An arginine on a target loop meets acidic side chains from both chains of the starting antibody Fv. It belongs to the NTR domain of human procollagen C-endopeptidase enhancer 2, at a site that mixes basic residues with hydrophobic patches. All structures here, and all verdicts on whether a change helps, harms or leaves binding alone, come from computation rather than measurement.

Target sequence: CQQKCRRTGTLEGNYCSSDFVLAGTVITTITRDGSLHATVSIINIYKEGNLAIQQAGKNMSARLTVVCKQCPLLRRGLNYIIMGQVGEDGRGKIMPNSFIMMFKTKNQKLLDALKNKQC

Starting Fv: VH: EVQLVESGGGLVQPGRSLRLSCTASGFTLSDYNIDWVRQAPGKGLEWVAEILNREGLIHTEYAESVKGRFTISRDDSKSIVYLQMNSLRTEDTALYYCTRVQEIIEGFDDLDVMDVWGKGTTVTVSS VL: DIQMTQSPSSVSASVGDRVTITCRASQSIFEFLNWYQQKPGKAPKLLIYKASKLQSGVPSRFSGSGSGTDFTLTISSLQPEDFASYFCQQSRFTPYTFGGGTKVEME

Folding the sequences together gives this model.
């Protein structure tokens, strides 16, 4: 895992090519065998795909595997907009080239505007 | 040289309108967010509005104190940002700055900083 | 909205003094805090970003520290050009909010 740790491509391109797009809070992280395993409490789902969603009452969460633990580095307690692919086990798979943004109102509204433009 | 120049300020009665302009030079406006920040006489700084253009997607946001009355817009081809101020109130009296917001990316932390400021244009709302 | 509480509101100091300004956020902003300097009659100027990182061209006598809710700006040895007002600003959530300012003036 020595790949470049940067957002690449356009916002629209990444939104359209990703299996899932969600906003969420990183609740837990566990590092195992060079991968980061995160549980994310879901704020909003823009694109669900086949992502497995765990629900307990009103609380929704998803499990993500960041294949290279430091790229991107997801920080516990921070909110992100996360785009990725869904693995065979229903977990979200986050690659070094996966598109990640901090969750800010402007970033959420940009995604809402993008949905209206369509892929 | 990177510059922002505000214009359009003046004295106006409550309930009236003004349009402020922010002219950018020395950089490509479409690559940046532009914010308006105001400073009432003898007071601190108050964020007013932000506009950005990402891949043709326009986002605007307003402070609650001006929402519904102010409209921010941009013309990237002319390198100008506008602030249309309607239904002006005496509490809108301030020096209005436009600012360039630099997005600093460290890992995946997105930090917005106001790295270029204009000199400001004064808006006085008085009966 | 995140309230930023800045103290003191003013400080009288002499050239060579160490000056410390504090800023407290009403909820965690992690390191997403900026400091600006404003001289009389002038626009604000970015001084420090991400709580502790100096903007290009800013003298090393300026330093920032803190994370979460509590932040400080320190001027290690005040110079004549440092008499100004200083504002913290959180950049985690819109609306971006500023502290009330600290005026550093000559004793």
């Amino acid at each position: 895992c020595q790949q470049k740790c940067r957002r690449t491509g356009t916002l629209e391109g990444n939104y359209c090519s990703s299996d899932f797009v969600l906003a969420g809070t990183v609740i837990t992280t566990i590092t195992r065998d060079g991968s980061l395993h995160a549980t994310v409490s879901i704020i909003n789902i823009y694109k669900e795909g086949n992502l497995a969603i765990q629900q307990a009452g009103k609380n929704m969460s998803a499990r993500l595997t960041v294949v290279c633990k430091q790229c991107p580095l997801l920080r516990r307690g921070l909110n992100y907009i996360i785009m990725g692919q869904v693995g065979e086990d229903g977990r979200g798979k986050i690659m070094p080239n996966s598109f990640i943004m901090m969750f800010k109102t402007k970033n959420q509204k940009l995604l809402d505007a993008l949905k209206n433009k369509q892929c | 040289e990177v510059q922002l120049v505000e214009s359009g300020g003046g004295l106006v009665q409550p309930g009236r309108s003004l349009r402020l302009s922010c002219t950018a030079s020395g950089f490509t406006l479409s690559d940046y967010n532009i914010d308006w920040v105001r400073q009432a006489p003898g007071k601190g700084l108050e964020w007013v509005a932000e506009i950005l253009n990402r891949e043709g997607l326009i986002h605007t946001e307003y402070a609650e104190s001006v929402k519904g009355r102010f409209t921010i817009s941009r013309d990237d081809s002319k390198s100008i940002v506008y602030l249309q101020m309607n239904s002006l109130r005496t509490e809108d009296t301030a020096l209005y700055y436009c600012t360039r917001v630099q997005e600093i990316i460290e890992g995946f932390d997105d930090l917005d900083v106001m790295d270029v400021w204009g000199k400001g244009t004064t808006v006085t709302v008085s009966s | 909205d995140i309230q930023m509480t800045q103290s003191p509101s003013s400080v009288s100091a002499s050239v060579g003094d160490r000056v410390t300004i504090t800023c407290r956020a009403s909820q965690s902003i992690f390191e997403f805090l900026n400091w600006y300097q404003q001289k009389p009659g002038k626009a604000p100027k970015l001084l420090i970003y991400k709580a502790s990182k100096l903007q290009s061209g800013v003298p090393s006598r300026f330093s920032g520290s803190g994370s979460g809710t509590d932040f400080t700006l320190t001027i290690s040895s005040l110079q004549p050009e440092d008499f100004a007002s200083y504002f913290c600003q959180q950049s985690r959530f819109t609306p971006y909010t500023f502290g009330g300012g600290t005026k550093v003036e000559m004793e």

Numbering runs sequentially along each chain shown, without a standard antibody scheme.

## Candidate 1: two heavy-chain loops

Problem: Heavy-chain Glu55 in CDR-H2 rests against target Thr10 and Leu11 and hydrogen-bonds to the backbone of Leu11 and Glu12. Heavy-chain Phe108 in CDR-H3 lies among target Cys5, Arg6, Arg7, Pro72 and Ile100. What does Glu55Gln + Phe108Lys do?

Solution: Predicted binding is far weaker than for the starting design, which remains the current lead. Neither new side chain can be placed reliably. Lysine may suit a hydrophobic, arginine-flanked patch poorly, but this pair cannot separate the two effects.

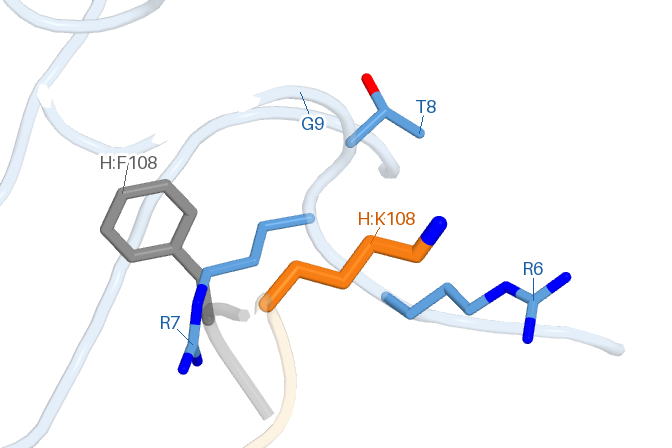
Heavy-chain Phe108Lys near target Arg6, Arg7, Thr8 and Gly9, with the old binder overlaid on the new pose, the old side chain gray, the new one orange and target residues blue. Here and below, any dashes link polar atoms that lie close in one sampled model; the text goes by what most predictions agree on, which may be fewer bonds.

## Candidate 2: a shorter acid

Problem: Heavy-chain Glu55 reaches the backbone of target Leu11 and Glu12. How does Glu55Asp, with the same charge but one carbon fewer, compare?

Solution: The modelled interaction gets much weaker. Aspartate only grazes target Thr10 and Leu11, and the backbone hydrogen bonds vanish, suggesting that reach matters here.

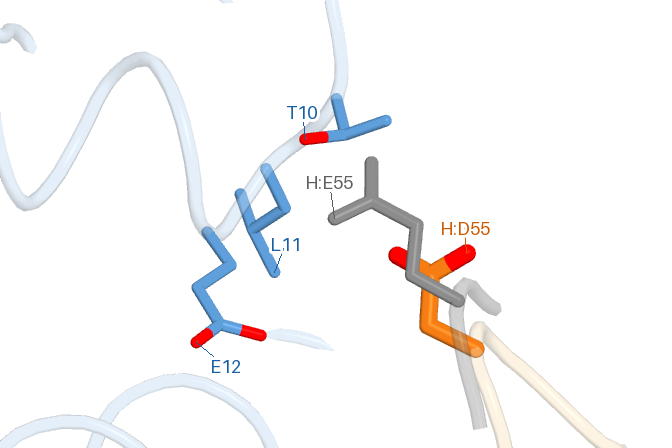
Heavy-chain Glu55Asp with target Thr10, Leu11 and Glu12.

## Candidate 3: serine in CDR-L1

Problem: Light-chain Phe30 lies against target Gly77 and Leu78. What follows from Phe30Ser?

Solution: Predicted binding is far weaker. The complex is too uncertain to read contacts from, though a small polar serine plausibly cannot cover the surface the ring did.

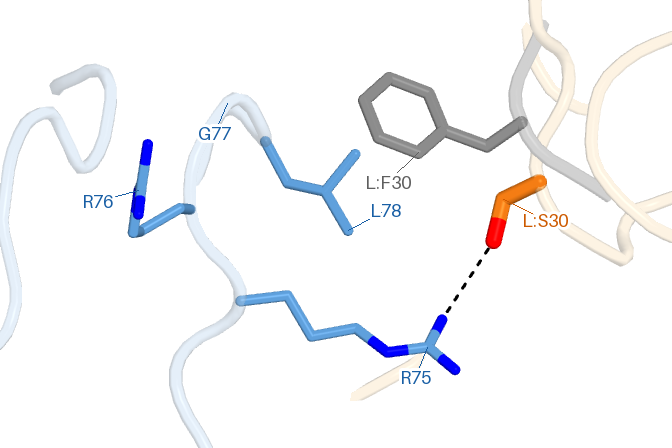
Light-chain Phe30Ser with target Arg75, Arg76, Gly77 and Leu78.

## Candidate 4: a larger ring

Problem: Heavy-chain His59 in CDR-H2 touches Lys106, Lys109 and Leu110 on a target helix. How does His59Trp fare?

Solution: The modelled interaction probably gets weaker, so histidine stays. Tryptophan keeps both lysines but loses Leu110, and heavy-chain Asp110 loses a backbone hydrogen bond to target Lys104. Other contacts come and go, so the bulkier ring may nudge the wider interface.

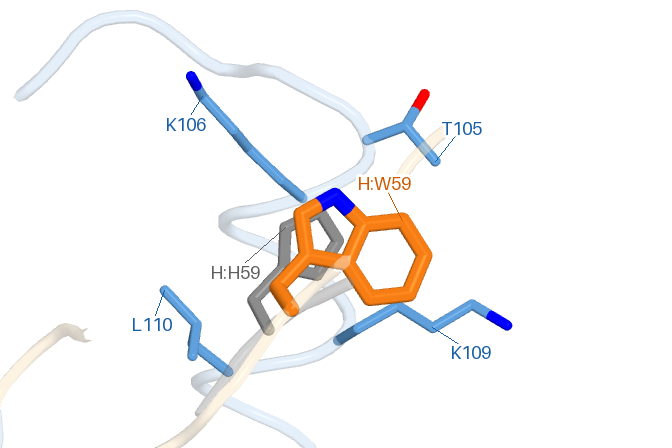
Heavy-chain His59Trp with target Thr105, Lys106, Lys109 and Leu110.

## Candidate 5: one change per chain

Problem: Heavy-chain Asn33 in CDR-H1 just brushes target Lys106, while light-chain Lys53 in CDR-L2 has no lasting target partner. What comes of Asn33Gln + Lys53Thr?

Solution: Predicted binding is stronger, and both changes enter the current lead. Heavy-chain Gln33 hydrogen-bonds to target Lys106, while light-chain Thr53 still lacks a regular partner. The longer amide may help, as may shedding positive charge against a basic site, but neither change is tested alone.

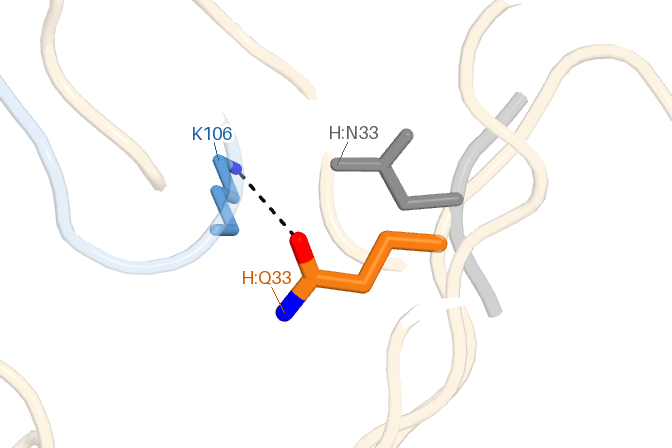
Heavy-chain Asn33Gln with target Lys106.

## Candidate 6: an acid and an indole

Problem: Heavy-chain Leu52 in CDR-H2 leans on target Lys106, and heavy-chain Phe108 now touches target Cys5, Arg7, Pro72 and Ile100. Which way does Leu52Asp + Phe108Trp go?

Solution: The modelled interaction gets weaker, and the pair is dropped. Aspartate forms a salt bridge with target Lys106 and tryptophan occupies much the same patch as before, yet heavy-chain Glu55 loses its bond to the target Leu11 backbone. Either the cost of burying a charge or the added bulk could be responsible.

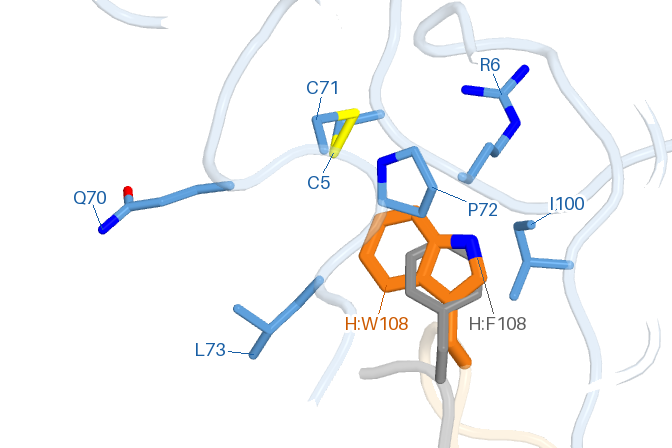
Heavy-chain Phe108Trp with target Cys5, Arg6, Cys71, Pro72 and Ile100.

## Candidate 7: a hydroxyl in CDR-H3

Problem: Take that same heavy-chain ring, beside target Cys5, Arg7, Pro72 and Ile100. What does Phe108Tyr do?

Solution: Stronger predicted binding makes this the current lead. Tyrosine keeps target Pro72 and Ile100 and trades Cys5 and Arg7 for Leu74 and Tyr80. No new hydrogen bond appears, so the gain may come from a better seating of the ring.

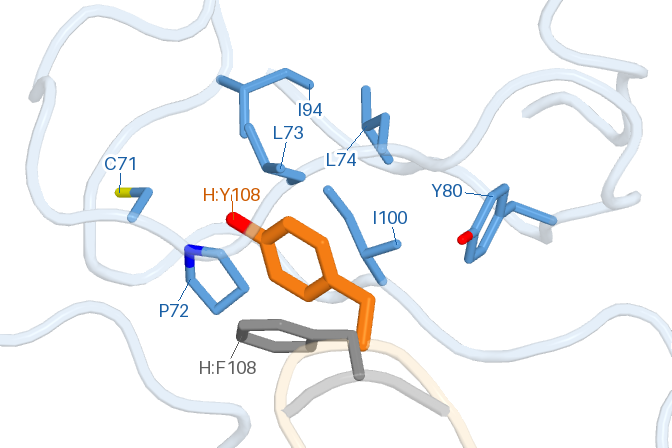
Heavy-chain Phe108Tyr with target Pro72, Leu74, Tyr80 and Ile100.

## Candidate 8: a hydroxyl in CDR-L1

Problem: Light-chain Phe30 still covers target Gly77 and Leu78. What about Phe30Tyr?

Solution: Predicted binding is about the same, and phenylalanine stays. Tyrosine keeps target Leu78 and hydrogen-bonds to the Gly77 backbone, while light-chain Phe32 loses touch with that leucine. Set beside serine, this suggests that the ring matters more than the hydroxyl.

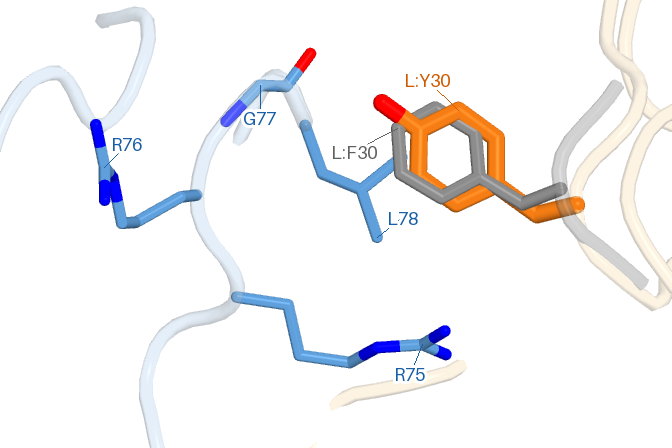
Light-chain Phe30Tyr with target Arg75, Arg76, Gly77 and Leu78.

## Candidate 9: acid length in CDR-L1

Problem: Light-chain Glu31 forms a salt bridge with target Arg75, the arginine both chains meet. How does Glu31Asp compare?

Solution: The modelled interaction gets stronger, and the change is carried forward. The bridge persists, heavy-chain Glu103 gains one to target Lys106, and light-chain Lys50 comes near the like charge of target Arg75. These mixed shifts do not clearly explain the gain.

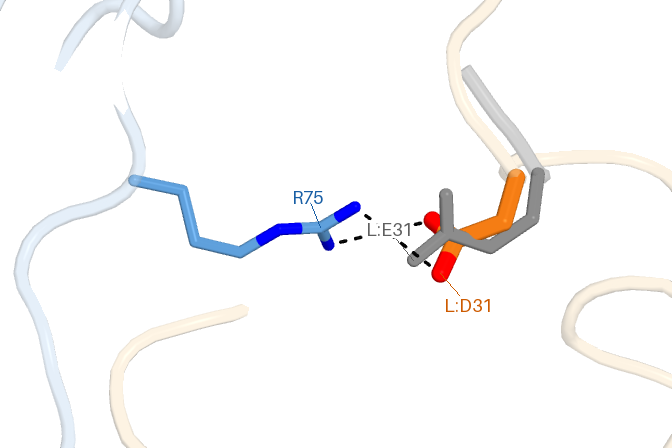
Light-chain Glu31Asp with target Arg75.

## Candidate 10: a branched side chain

Problem: Heavy-chain Tyr108 sits against target Pro72, Leu74, Tyr80 and Ile100. What happens with Tyr108Val?

Solution: Predicted binding is weaker, so tyrosine remains. Valine loses target Leu74 but keeps the others, and its backbone hydrogen-bonds to that of target Met102. It probably fills the hydrophobic patch less completely.

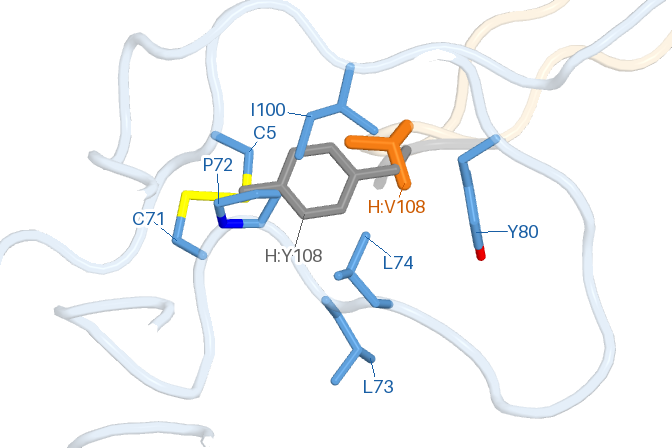
Heavy-chain Tyr108Val with target Pro72, Leu74, Tyr80 and Ile100.

## Candidate 11: a longer acid

Problem: Heavy-chain Asp109 in CDR-H3 pairs with target Arg75, hydrogen-bonds to Tyr80 and touches Met102. What does Asp109Glu bring?

Solution: The modelled interaction is essentially unchanged, and the current lead stands. Glutamate preserves all of these contacts, so there seems to be room for either acid.

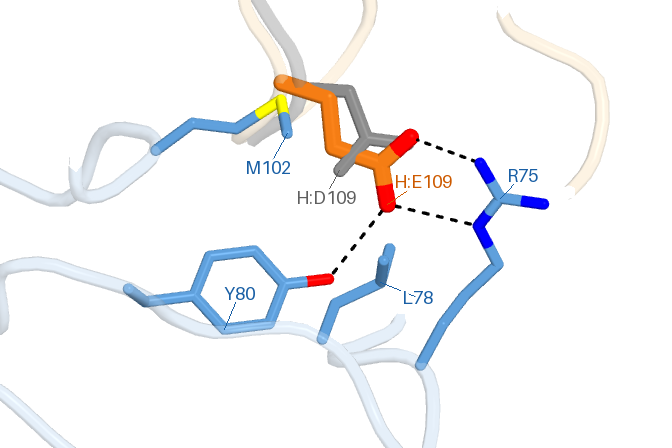
Heavy-chain Asp109Glu with target Arg75, Leu78, Tyr80 and Met102.

## Candidate 12: between lysines

Problem: Heavy-chain Asp112 in CDR-H3 forms salt bridges with target Lys104 and Lys106. How does Asp112Glu fare?

Solution: Predicted binding stays roughly level, and aspartate is retained. Glutamate holds both bridges and also lies against target Lys104. The flexible lysines presumably adapt to either length.

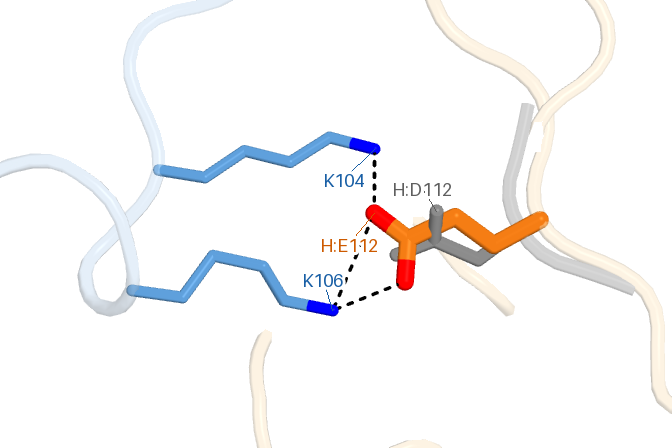
Heavy-chain Asp112Glu with target Lys104 and Lys106.

## Candidate 13: an amide in CDR-H3

Problem: Return to heavy-chain Asp109 and its target partners Arg75, Tyr80 and Met102. What follows from Asp109Gln?

Solution: The modelled interaction gets weaker. Glutamine hydrogen-bonds to target Tyr80 and the Leu73 backbone, but touches Arg75 without a salt bridge. Since the similarly sized glutamate is tolerated, the missing charge is the likely cause.

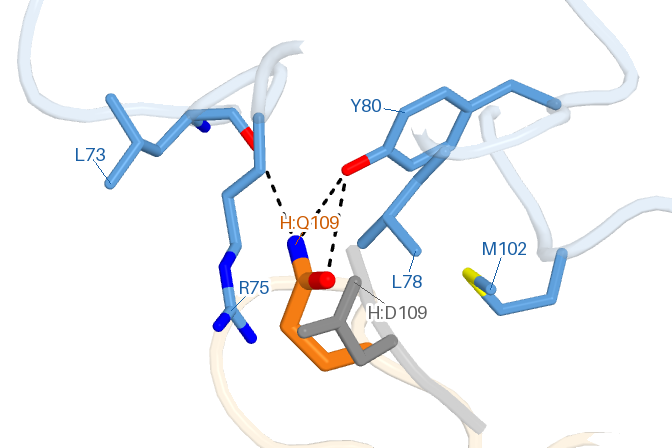
Heavy-chain Asp109Gln with target Leu73, Arg75, Tyr80 and Met102.

## Candidate 14: an amide in CDR-H2

Problem: Heavy-chain Glu55 touches target Thr10, Leu11 and Leu110 and bonds to the backbone of Leu11 and Glu12, but also lies near Glu12's negative charge. What does Glu55Gln do alone?

Solution: Predicted binding is weaker. Of those contacts, only target Leu110 survives. A carboxylate probably accepts backbone hydrogen bonds well enough to outweigh the repulsion. Taken with the aspartate result, this points to a need for both charge and length.

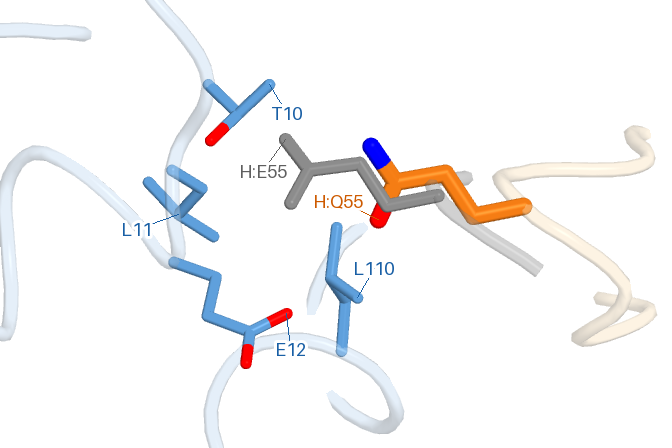
Heavy-chain Glu55Gln with target Thr10, Leu11, Glu12 and Leu110.

## Candidate 15: relocating a charge

Problem: Heavy-chain Asp109 engages target Arg75, Tyr80 and Met102, while light-chain Phe32 in CDR-L1 covers target Leu78 and Met102. What comes of Asp109Met + Phe32Asp?

Solution: The modelled interaction gets far weaker, and the antibody shifts on the target. Methionine touches target Leu78 and Met102 but cannot bridge to Arg75, and the new aspartate pairs with target Lys104. The lost bridge and the lost ring may both contribute.

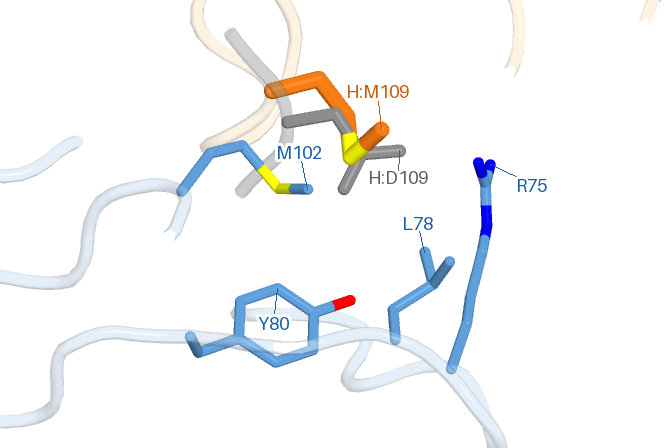
Heavy-chain Asp109Met with target Arg75, Leu78, Tyr80 and Met102.

## What the target wants

The best design overall is candidate 9, carrying heavy-chain Asn33Gln + Phe108Tyr and light-chain Glu31Asp + Lys53Thr. Its predicted binding is far stronger than that of the starting design.

Final Fv: VH: EVQLVESGGGLVQPGRSLRLSCTASGFTLSDYQIDWVRQAPGKGLEWVAEILNREGLIHTEYAESVKGRFTISRDDSKSIVYLQMNSLRTEDTALYYCTRVQEIIEGYDDLDVMDVWGKGTTVTVSS VL: DIQMTQSPSSVSASVGDRVTITCRASQSIFDFLNWYQQKPGKAPKLLIYKASTLQSGVPSRFSGSGSGTDFTLTISSLQPEDFASYFCQQSRFTPYTFGGGTKVEME

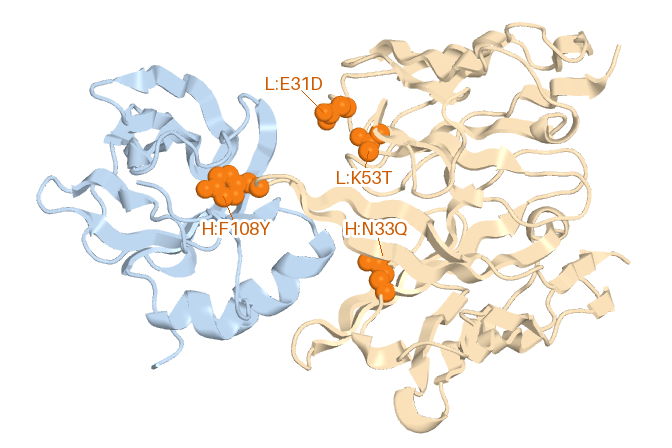
The whole final complex, with the target pale blue, the binder pale orange and side chains that differ from the start as orange spheres.

The predictions favor acids facing the target's basic residues. Heavy-chain positions 109 and 112 accept aspartate or glutamate, the former position facing target Arg75 and the latter Lys104 and Lys106. Light-chain position 31, also facing target Arg75, prefers aspartate. Heavy-chain Asp110 and Glu103 bridge to target Arg7 and Lys106 respectively, though neither is varied. At heavy-chain position 55, glutamate is favored for reaching the target backbone.

On the hydrophobic patches, the predictions favor aromatic rings: tyrosine at heavy-chain 108, and phenylalanine or tyrosine at light-chain 30. Heavy-chain Gln33 and Leu52 and light-chain Phe32 and Thr53 are supported only by paired changes.

They argue against shortening heavy-chain Glu55, neutralizing it or heavy-chain Asp109, putting small residues at heavy-chain 108 or light-chain 30, and probably placing tryptophan at heavy-chain 59. What they favor overall is aromatic packing surrounded by acids of a length suited to each partner.